# Nanobody design against cytochrome c oxidase assembly factor 7

The target is cytochrome c oxidase assembly factor 7 from Actinopteri.

Target sequence: MDGGPDVGVAQKYYDKACAGGFAPSCFNLSALYIKGAPGLDKDMALALKFALEACQLGHVWGCANASRMYKLGEGTVRDDKKAEELKNRARQLHSQQKERQLSFGE

Starting nanobody, numbered sequentially along its chain: QLQLVESGGGLVQAGGSLRLSCTASGSTYDMGWFRQGPGKEREFVAVISGSGGSTYYVDSVKGRFTISRDNAKNTLYLQMNSLKSEDTAVYYCAARGGMNGLVFYWGKGTRVTVSS

Backbone model:
């Protein structure tokens, strides 16, 4: 407890940073609601909401998680078409990030 | 068990500058700075992605503070310029230790006092 992880403080920070457009915090919020934690119940609908926000902000794993949730009907009604669209976006974002890394490093 | 050690705090006059450092004992993902002023709750200051490609700042420090990292040294920095009395606080380094880690690990903090 002392000096260890603090779920409540992390959640409050992730909420603020996600709302401000920081994609990794949106993804972290999604993951938090998938797993739950002491004092925070699992919530697949919120997990999907934040995965979609991370995806919109260009986070590859946000898109991948949202795709899986639509495919399995987790936090939403199952929708294979939406799942495929999100899976393809994740692939596109991954390719773009890989290309930027190659150009940056020459 | 990830360990974080902050340094660079001290006493500085308003308008001055300080640079904080935080060295991690191992690999990290997102890293950030939080602070706790006298009689206040711990608040978010700035965060940087694992690669260093994305940052986010609380409004009160935008334009004055710059977060950066050197992944070869496992070190996080906070350059604080144009310091104000309201920036007086204990500054805490925070970091995610793994891809599946959902919460930050914390350092013990370094004190920054901005006078007159």
């Amino acid at each position: 407890m002392d000096g260890g992880p603090d779920v409540g403080v992390a959640q409050k920070y992730y909420d603020k940073a996600c709302a401000g457009g920081f994609a990794p915090s949106c993804f972290n919020l999604s993951a938090l609601y998938i797993k739950g934690a002491p004092g925070l119940d699992k919530d697949m609908a919120l997990a999907l909401k934040f995965a979609l926000e991370a995806c919109q902000l260009g986070h590859v794993w946000g898109c991948a998680n949202a795709s899986r949730m639509y495919k399995l009907g987790e936090g939403t009604v199952r929708d294979d078409k939406k799942a495929e669209e999100l899976k393809n976006r994740a692939r596109q974002l991954h390719s773009q990030q890989k290309e930027r890394q190659l150009s940056f490093g020459e | 068990q990830l360990q974080l050690v902050e340094s660079g705090g001290g006493l500085v006059q308003a308008g001055g500058s300080l640079r904080l450092s935080c060295t991690a004992s191992g690999s990290t993902y997102d890293m950030g700075w939080f602070r706790q002023g006298p009689g206040k709750e711990r608040e978010f200051v700035a965060v940087i992605s694992g690669s260093g490609g994305s940052t986010y700042y609380v409004d009160s420090v935008k334009g004055r503070f710059t977060i950066s990292r050197d992944n070869a040294k496992n070190t996080l920095y906070l350059q604080m310029n144009s310091l104000k009395s309201e920036d007086t606080a204990v500054y805490y380094c925070a970091a995610r230790g793994g891809m599946n880690g959902l919460v930050f690990y914390w350092g013990k903090g370094t004190r920054v006092t901005v006078s007159s």

All structures and outcomes here are computed predictions of the binding interface, not measurements.

## Tyr56→Thr

Replacing binder Tyr56 with threonine is predicted to be harmful. The tyrosine rests against target Ala17, Gly20 and Phe22, whereas with threonine the binder cannot be placed reliably. A broad ring probably covers this patch better than a short, branched side chain. The starting sequence remains the baseline, the design on which the next replacement is made.

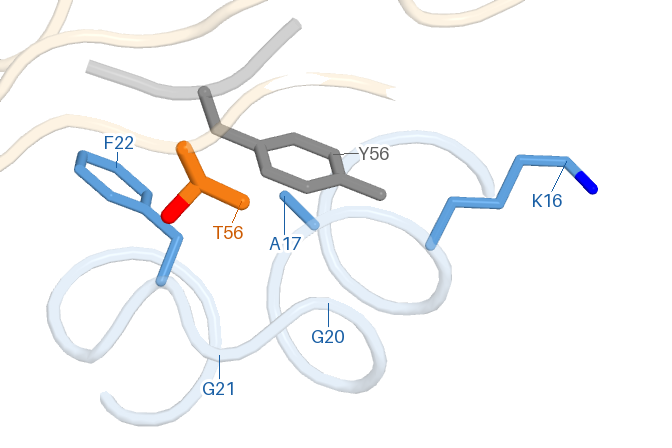
Binder Tyr56→Thr, with the old side chain in gray, the new one in orange, and target residues including Ala17, Gly20 and Phe22 in blue. Each close-up shows one of several predicted models, with close polar atoms joined by dashes; a bond that most other predictions lack is treated as absent in the text.

## Val103→Ile

Val103→Ile is predicted to be harmless, with no real gain. Binder Val103 only grazes target Pro5 and Asp6, and isoleucine finds no lasting partner, so little seems to be at stake. The baseline keeps valine.

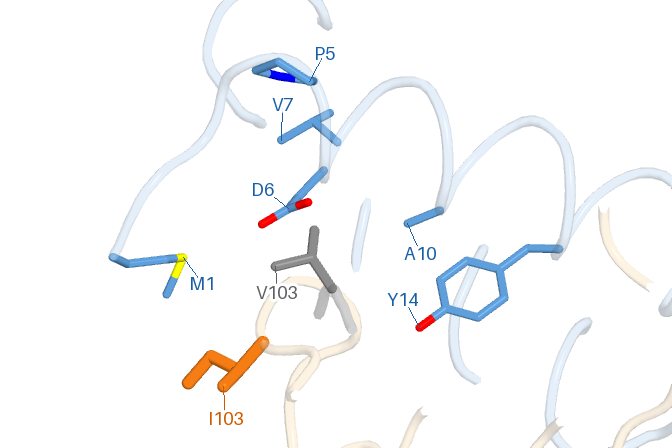
Binder Val103→Ile with target Pro5, Asp6 and Ala10.

## Tyr105→Trp

The prediction for Tyr105→Trp is a harmful one. Binder Tyr105 has no consistent contact with the target, yet tryptophan leaves the binding arrangement uncertain. The contacts do not explain this result, and the replacement is dropped.

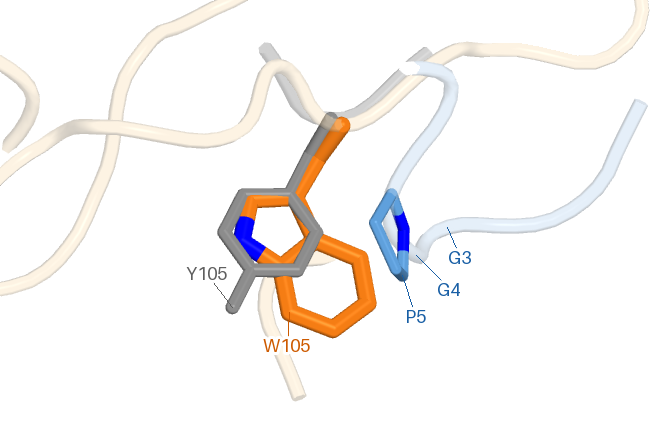
Binder Tyr105→Trp with target Gly3, Gly4 and Pro5.

## Ser54→Arg

Ser54→Arg is predicted to be very helpful. Binder Ser54 touches only target Phe22. Arginine keeps that contact, extends to target Ala23, Pro24 and Leu102, and hydrogen-bonds to the backbone of target Leu57, Gly58 and Glu106. Nearby, binder Ser49 and the backbone of binder Gly50 gain hydrogen bonds to target Glu106.

Arginine probably suits this site because its long stem can lie along nonpolar groups while its tip donates hydrogen bonds to backbone carbonyls. These gains apparently outweigh the nearby positive charge of target Arg100. This design becomes the baseline.

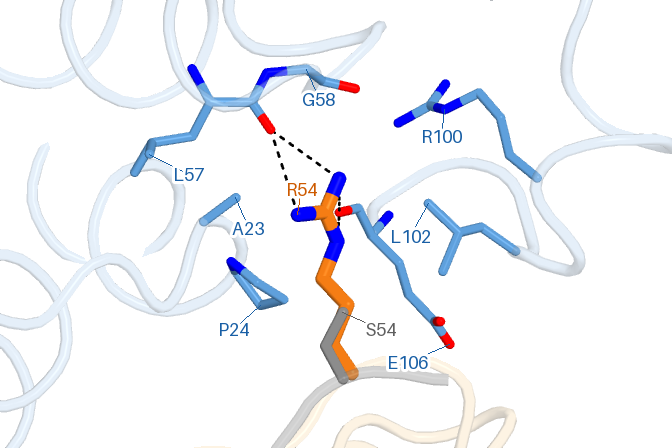
Binder Ser54→Arg with target Pro24, Leu57, Gly58, Arg100 and Glu106.

## Met99→Tyr

Exchanging binder Met99 for tyrosine is predicted to be neutral. Methionine has no regular partner, while tyrosine reaches target Trp61. Elsewhere, binder Trp106 loses touch with target Met1. A new contact need not improve the interface as a whole, and the baseline keeps methionine.

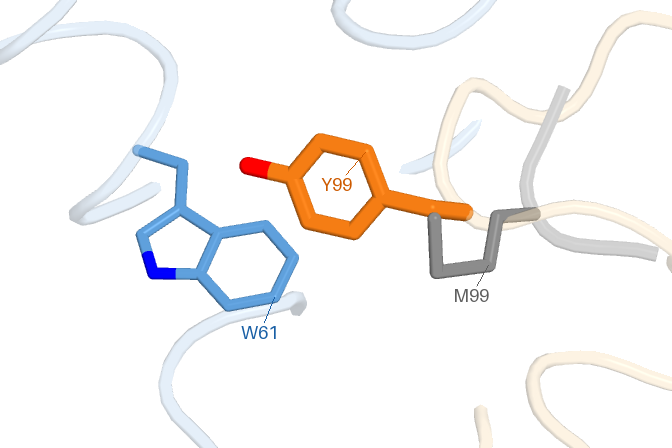
Binder Met99→Tyr with target Trp61.

## Ser51→Asp

Ser51→Asp is predicted to be very harmful. Binder Ser51 hydrogen-bonds to target Glu106 through both its backbone and its side chain, and with aspartate no dependable complex emerges. A likely reason is that a hydroxyl donor gives way to a negative charge beside an acidic partner. Serine stays.

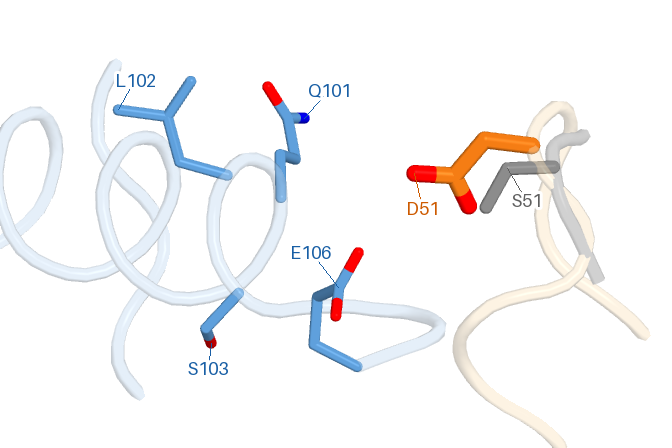
Binder Ser51→Asp with target Gln101, Leu102, Ser103 and Glu106.

## Arg96→His and Phe104→Arg

Together, Arg96→His and Phe104→Arg are predicted to be harmless but no better. Binder Arg96 lies against target Asn28, whereas histidine contacts and hydrogen-bonds to target Tyr13 and Tyr14. Binder position 104 gives up target Tyr13 and only brushes target Gly4. Binder Phe34 and Leu102 pick up target Val9 and Ala10, respectively, while binder Trp106 loses target Met1. Gains and losses may cancel, and the pair is not carried forward.

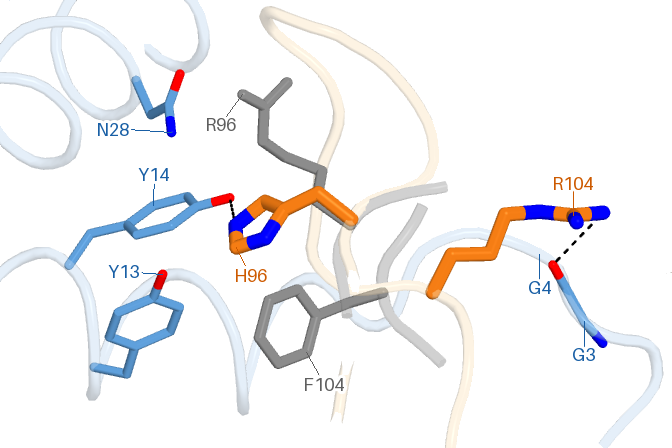
Binder Arg96→His and Phe104→Arg with target Gly4, Tyr13, Tyr14 and Asn28.

## Asp30→Tyr

A strongly harmful effect is predicted for Asp30→Tyr. Binder Asp30 makes only glancing contact with target Tyr13, Tyr14 and Asn28, but with tyrosine the binder has no convincing placement. There may be too little room for a ring here. The baseline is unchanged.

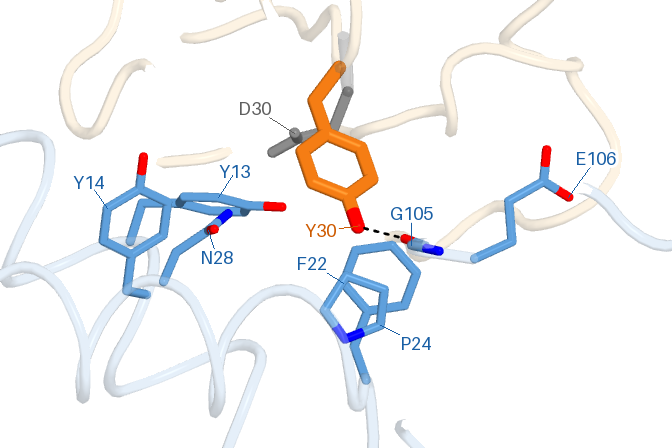
Binder Asp30→Tyr with target Tyr13, Tyr14, Phe22 and Asn28.

## Ser49→Tyr, Ser51→Asn and Tyr56→Trp

The design combining Ser49→Tyr, Ser51→Asn and Tyr56→Trp is predicted to be very harmful. In the baseline, both binder serines hydrogen-bond to target Glu106, and binder Ser49 and Tyr56 touch target Phe22. Enlarging all three leaves the complex poorly defined. Crowding is plausible, though no single replacement can be blamed, and none is kept.

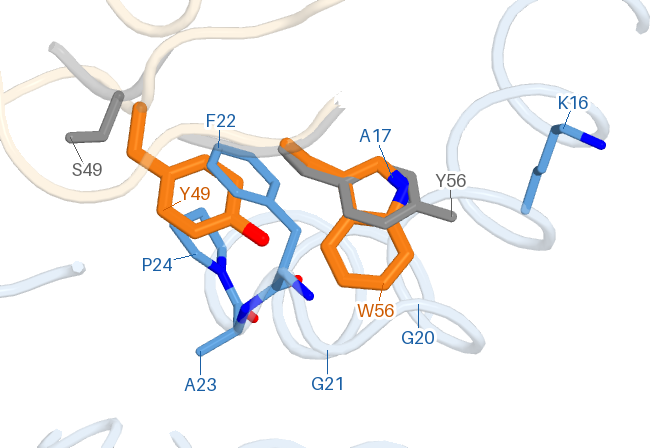
Binder Ser49→Tyr and Tyr56→Trp, laid onto the earlier design's pose, with target Ala17, Gly20, Phe22 and Pro24.

## Tyr56→Ser

Serine in place of binder Tyr56 is predicted to be harmful. It still touches target Phe22 and adds a hydrogen bond to the backbone of target Gly20, but the ring's packing against target Ala17 and Gly20 is gone. New contacts from binder Asp30 to target Phe22 and from binder Met99 to target Phe104 do not compensate. As with threonine, a small hydroxyl side chain seems a poor substitute for the ring, so tyrosine stays.

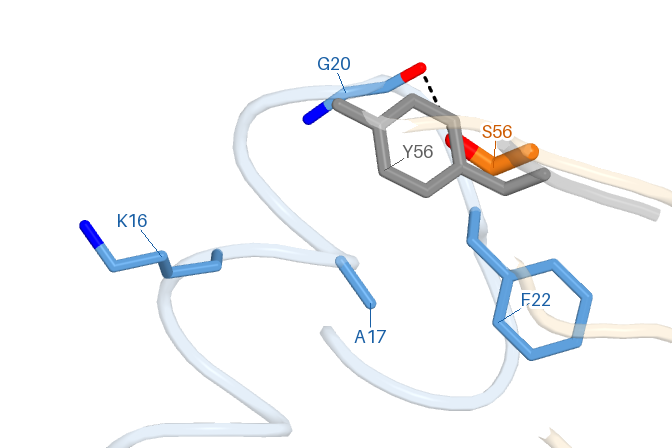
Binder Tyr56→Ser with target Lys16, Ala17, Gly20 and Phe22.

## Val47→Tyr

Val47→Tyr is predicted to be severely harmful. Binder Val47 nestles against target Tyr13 and Phe22, and the tyrosine design yields no trustworthy arrangement. The target's rings probably leave space for only a compact side chain. The baseline retains valine.

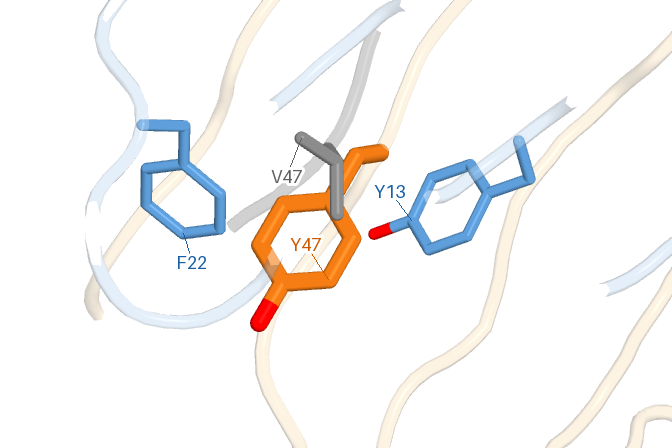
Binder Val47→Tyr with target Tyr13 and Phe22.

## Ser51→Thr, Tyr56→Pro and Leu102→Arg

Making Ser51→Thr, Tyr56→Pro and Leu102→Arg at once is predicted to be very harmful. In the baseline, binder Ser51 bonds to target Glu106, binder Tyr56 covers the patch around target Gly20, and binder Leu102 meets target Leu32. The new design cannot be positioned with confidence. Added branching, a lost ring or a charge at a nonpolar contact could each contribute. All three are discarded.

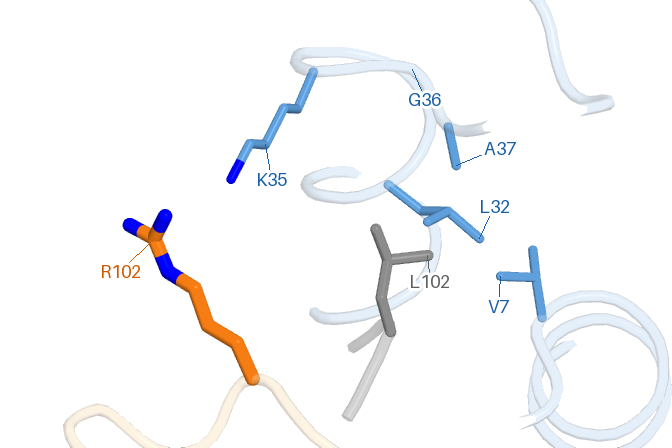
Binder Leu102→Arg, laid onto the earlier design's pose, with target Val7, Leu32 and Lys35.

## Ile48→Tyr, Arg54→Val and Tyr56→Val

Ile48→Tyr, Arg54→Val and Tyr56→Val are jointly predicted to be very harmful. Binder position 48 loses its faint contact with target Phe22. Binder Val54 retains only target Phe22 from the arginine's network, and binder Val56 lies against target Tyr13, Lys16 and Ala17 as the nanobody shifts.

Salt bridges form from binder Arg42 to target Asp6 and from binder Asp59 to target Lys16. However, binder Phe34, Val47 and Ser49 lose interactions with target Tyr13, Phe22 and Glu106, respectively. The new charge pairs apparently cannot make up for the lost packing and hydrogen bonds, and the baseline stands.

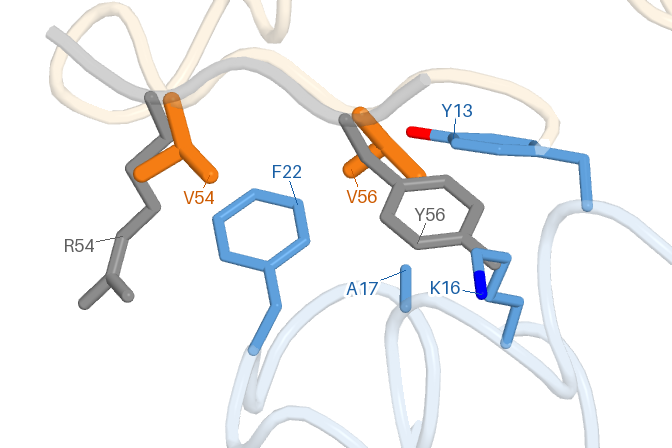
Binder Arg54→Val and Tyr56→Val, with the old binder laid onto the new pose, beside target Tyr13, Lys16, Ala17 and Phe22.

## Gly50→His and Gly101→Gln

The pair Gly50→His and Gly101→Gln is predicted to be helpful. Binder His50 preserves the backbone hydrogen bond to target Glu106 and adds a bond to target Ser103. Its neighbor Ser51 gains a hydrogen bond to the backbone of target Gln101 and contact with target Leu102, although binder Trp106 loses target Met1. Binder Gln101, like the glycine before it, only skims target Tyr14.

The contacts suggest a closer fit to the target's C-terminal loop, but neither replacement is tested alone. Both enter the baseline.

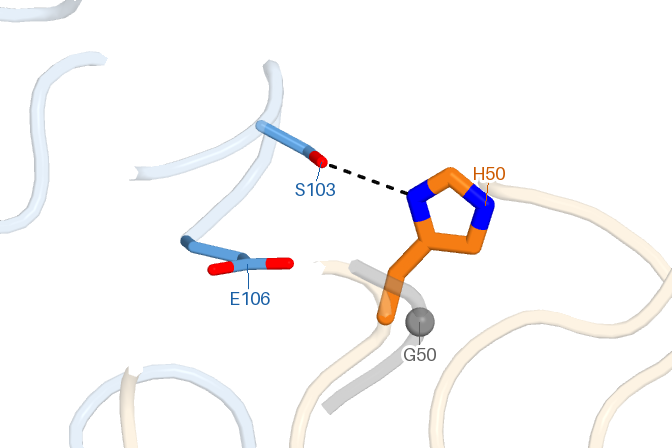
Binder Gly50→His with target Ser103 and Glu106.

## Ser51→Ile and Gly53→Leu

Combining Ser51→Ile with Gly53→Leu is predicted to be harmful. Binder Leu53 settles against target Leu102, which glycine hardly reached. Binder Ile51 also touches that leucine and keeps its backbone bond to target Glu106, but lacks serine's side-chain bonds to target Gln101 and Glu106. Binder His50 also loses its bond to target Ser103. Nonpolar contact seems a poor trade for this polar network, so neither replacement is kept.

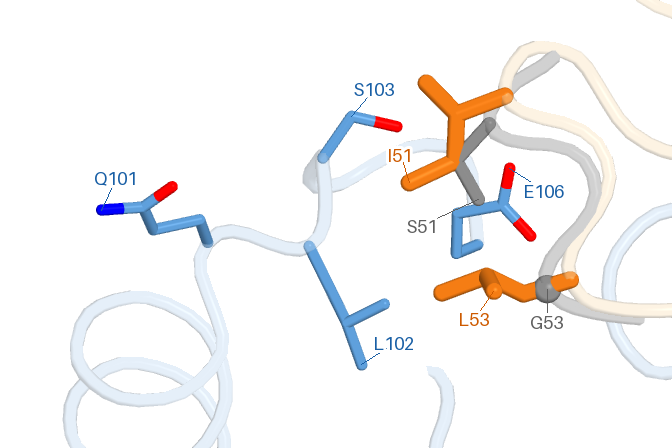
Binder Ser51→Ile and Gly53→Leu with target Gln101, Leu102, Ser103 and Glu106.

## His50→Gly, Arg54→Ser and Arg96→Ser

For His50→Gly, Arg54→Ser and Arg96→Ser, the predicted effect is very harmful. The design removes the histidine that bonds to target Ser103 and the arginine that spans target Phe22, Leu57 and Glu106. It also shortens binder Arg96, which lightly touches target Tyr14 and Asn28. No reliable complex remains. Undoing earlier gains probably matters, though the effects cannot be separated. The baseline holds.

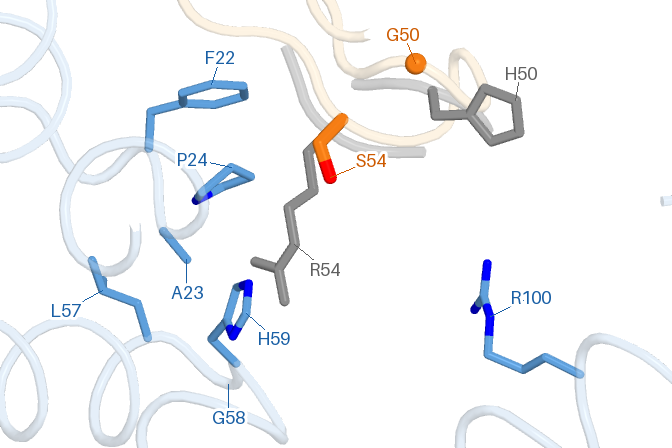
Binder Arg54→Ser and His50→Gly with target Phe22, Pro24, Leu57 and Gly58.

## Gly53→Asn, Gln101→Tyr and Phe104→Arg

As a group, Gly53→Asn, Gln101→Tyr and Phe104→Arg are predicted to be helpful. Binder Asn53 hydrogen-bonds to the backbone of target Gln101, which glycine only grazed. Binder Tyr101 turns a marginal position into a broad contact, lying against target Phe27, Asn28 and Ala31 while its backbone bonds to target Tyr14. Binder Arg104 gives up phenylalanine's contact with target Tyr13 and finds no stable partner.

Elsewhere, binder Tyr29 meets target Phe104 and binder Asp30 bonds to target Asn28, while losses include the salt bridge from binder Glu41 to target Lys12. Better coverage of the target helix may explain the gain, but the credit belongs to the group. All three join the baseline.

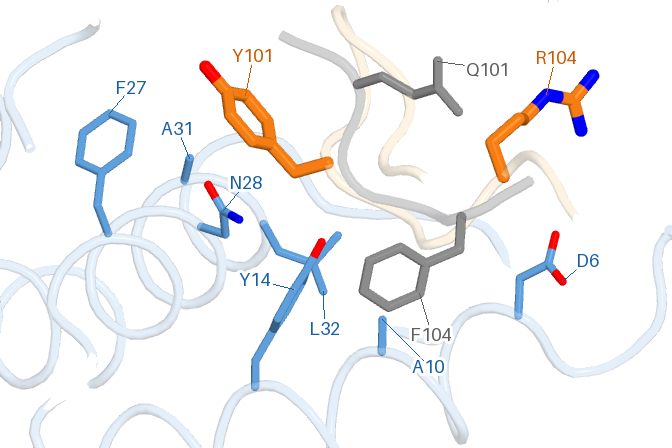
Binder Gln101→Tyr and Phe104→Arg with target Tyr14, Phe27, Asn28 and Ala31.

## Ser51→Met

Methionine in place of binder Ser51 is predicted to be very harmful. The serine touches target Leu102, bonds through its backbone to target Ser103 and Glu106, and offers its hydroxyl to that same glutamate. With methionine, the binder's placement becomes uncertain, probably because the longer side chain fits poorly and lacks the hydroxyl. Serine is retained.

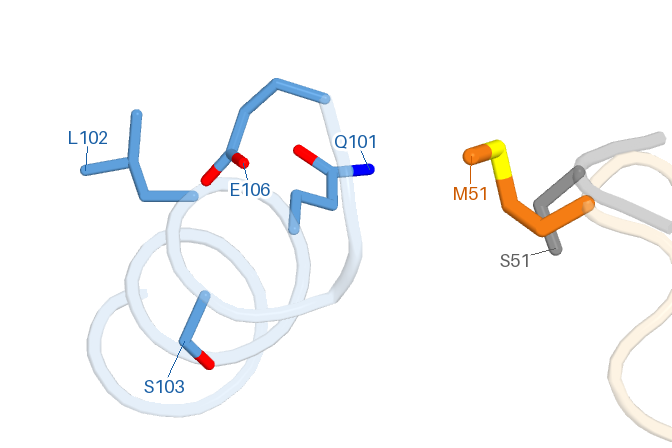
Binder Ser51→Met with target Leu102, Ser103 and Glu106.

## Arg96→Glu

The charge reversal Arg96→Glu is predicted to be harmful. Binder Arg96 hydrogen-bonds to target Asn28, whereas glutamate bonds to target Tyr14. Binder Asp30 also loses its bond to target Asn28, and binder Tyr29 and Val58 part from target Phe104 and Lys16, respectively. New contacts with target Phe22 and Trp61 do not recover the loss. Arginine may help organize its neighbors in this baseline, and it stays.

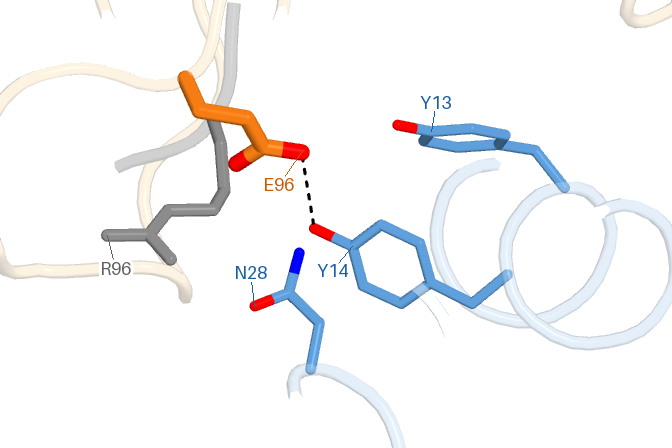
Binder Arg96→Glu with target Tyr13, Tyr14 and Asn28.

## The resulting design

The best design carries Gly50→His, Gly53→Asn, Ser54→Arg, Gly101→Tyr and Phe104→Arg. Together these are predicted to be very helpful relative to the start, and the interface is modelled with confidence.

Final sequence: QLQLVESGGGLVQAGGSLRLSCTASGSTYDMGWFRQGPGKEREFVAVISHSGNRTYYVDSVKGRFTISRDNAKNTLYLQMNSLKSEDTAVYYCAARGGMNYLVRYWGKGTRVTVSS

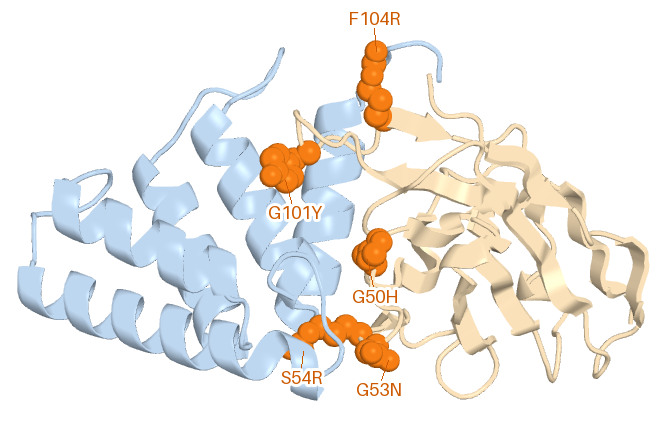
The whole final complex, with the target in pale blue, the binder in pale orange and the side chains that differ from the start as orange spheres.

## What this target wants from a binder

The predictions favor a close nonpolar fit around target Tyr13 and Phe22, supplied by binder Phe34, Phe44, a compact Val47 and the ring of Tyr56. They also favor arginine at binder position 54, the only replacement that gives a large gain on its own. In the final design it lies against target Phe22 and Pro24 and bonds to the backbone of target Glu106.

Along the target loop from Gln101 to Glu106, the preference is for hydrogen-bonding partners: small serines at binder positions 49 and 51, accompanied by His50 and Asn53. Around target Asn28, the favored design combines hydrogen bonds from binder Asp30 and Arg96 with the aromatic surface of binder Tyr101, while binder Leu102 meets target Leu32. Support for binder His50, Asn53 and Tyr101 comes only from combined replacements.

The predictions argue against tyrosine at binder positions 30 and 47, small side chains at 56, glutamate at 96, tryptophan at 105, and acidic or bulky residues at 51. Across these designs, they favor adding contacts while preserving the packing around the target's aromatic residues and the hydrogen bonds to its terminal loop.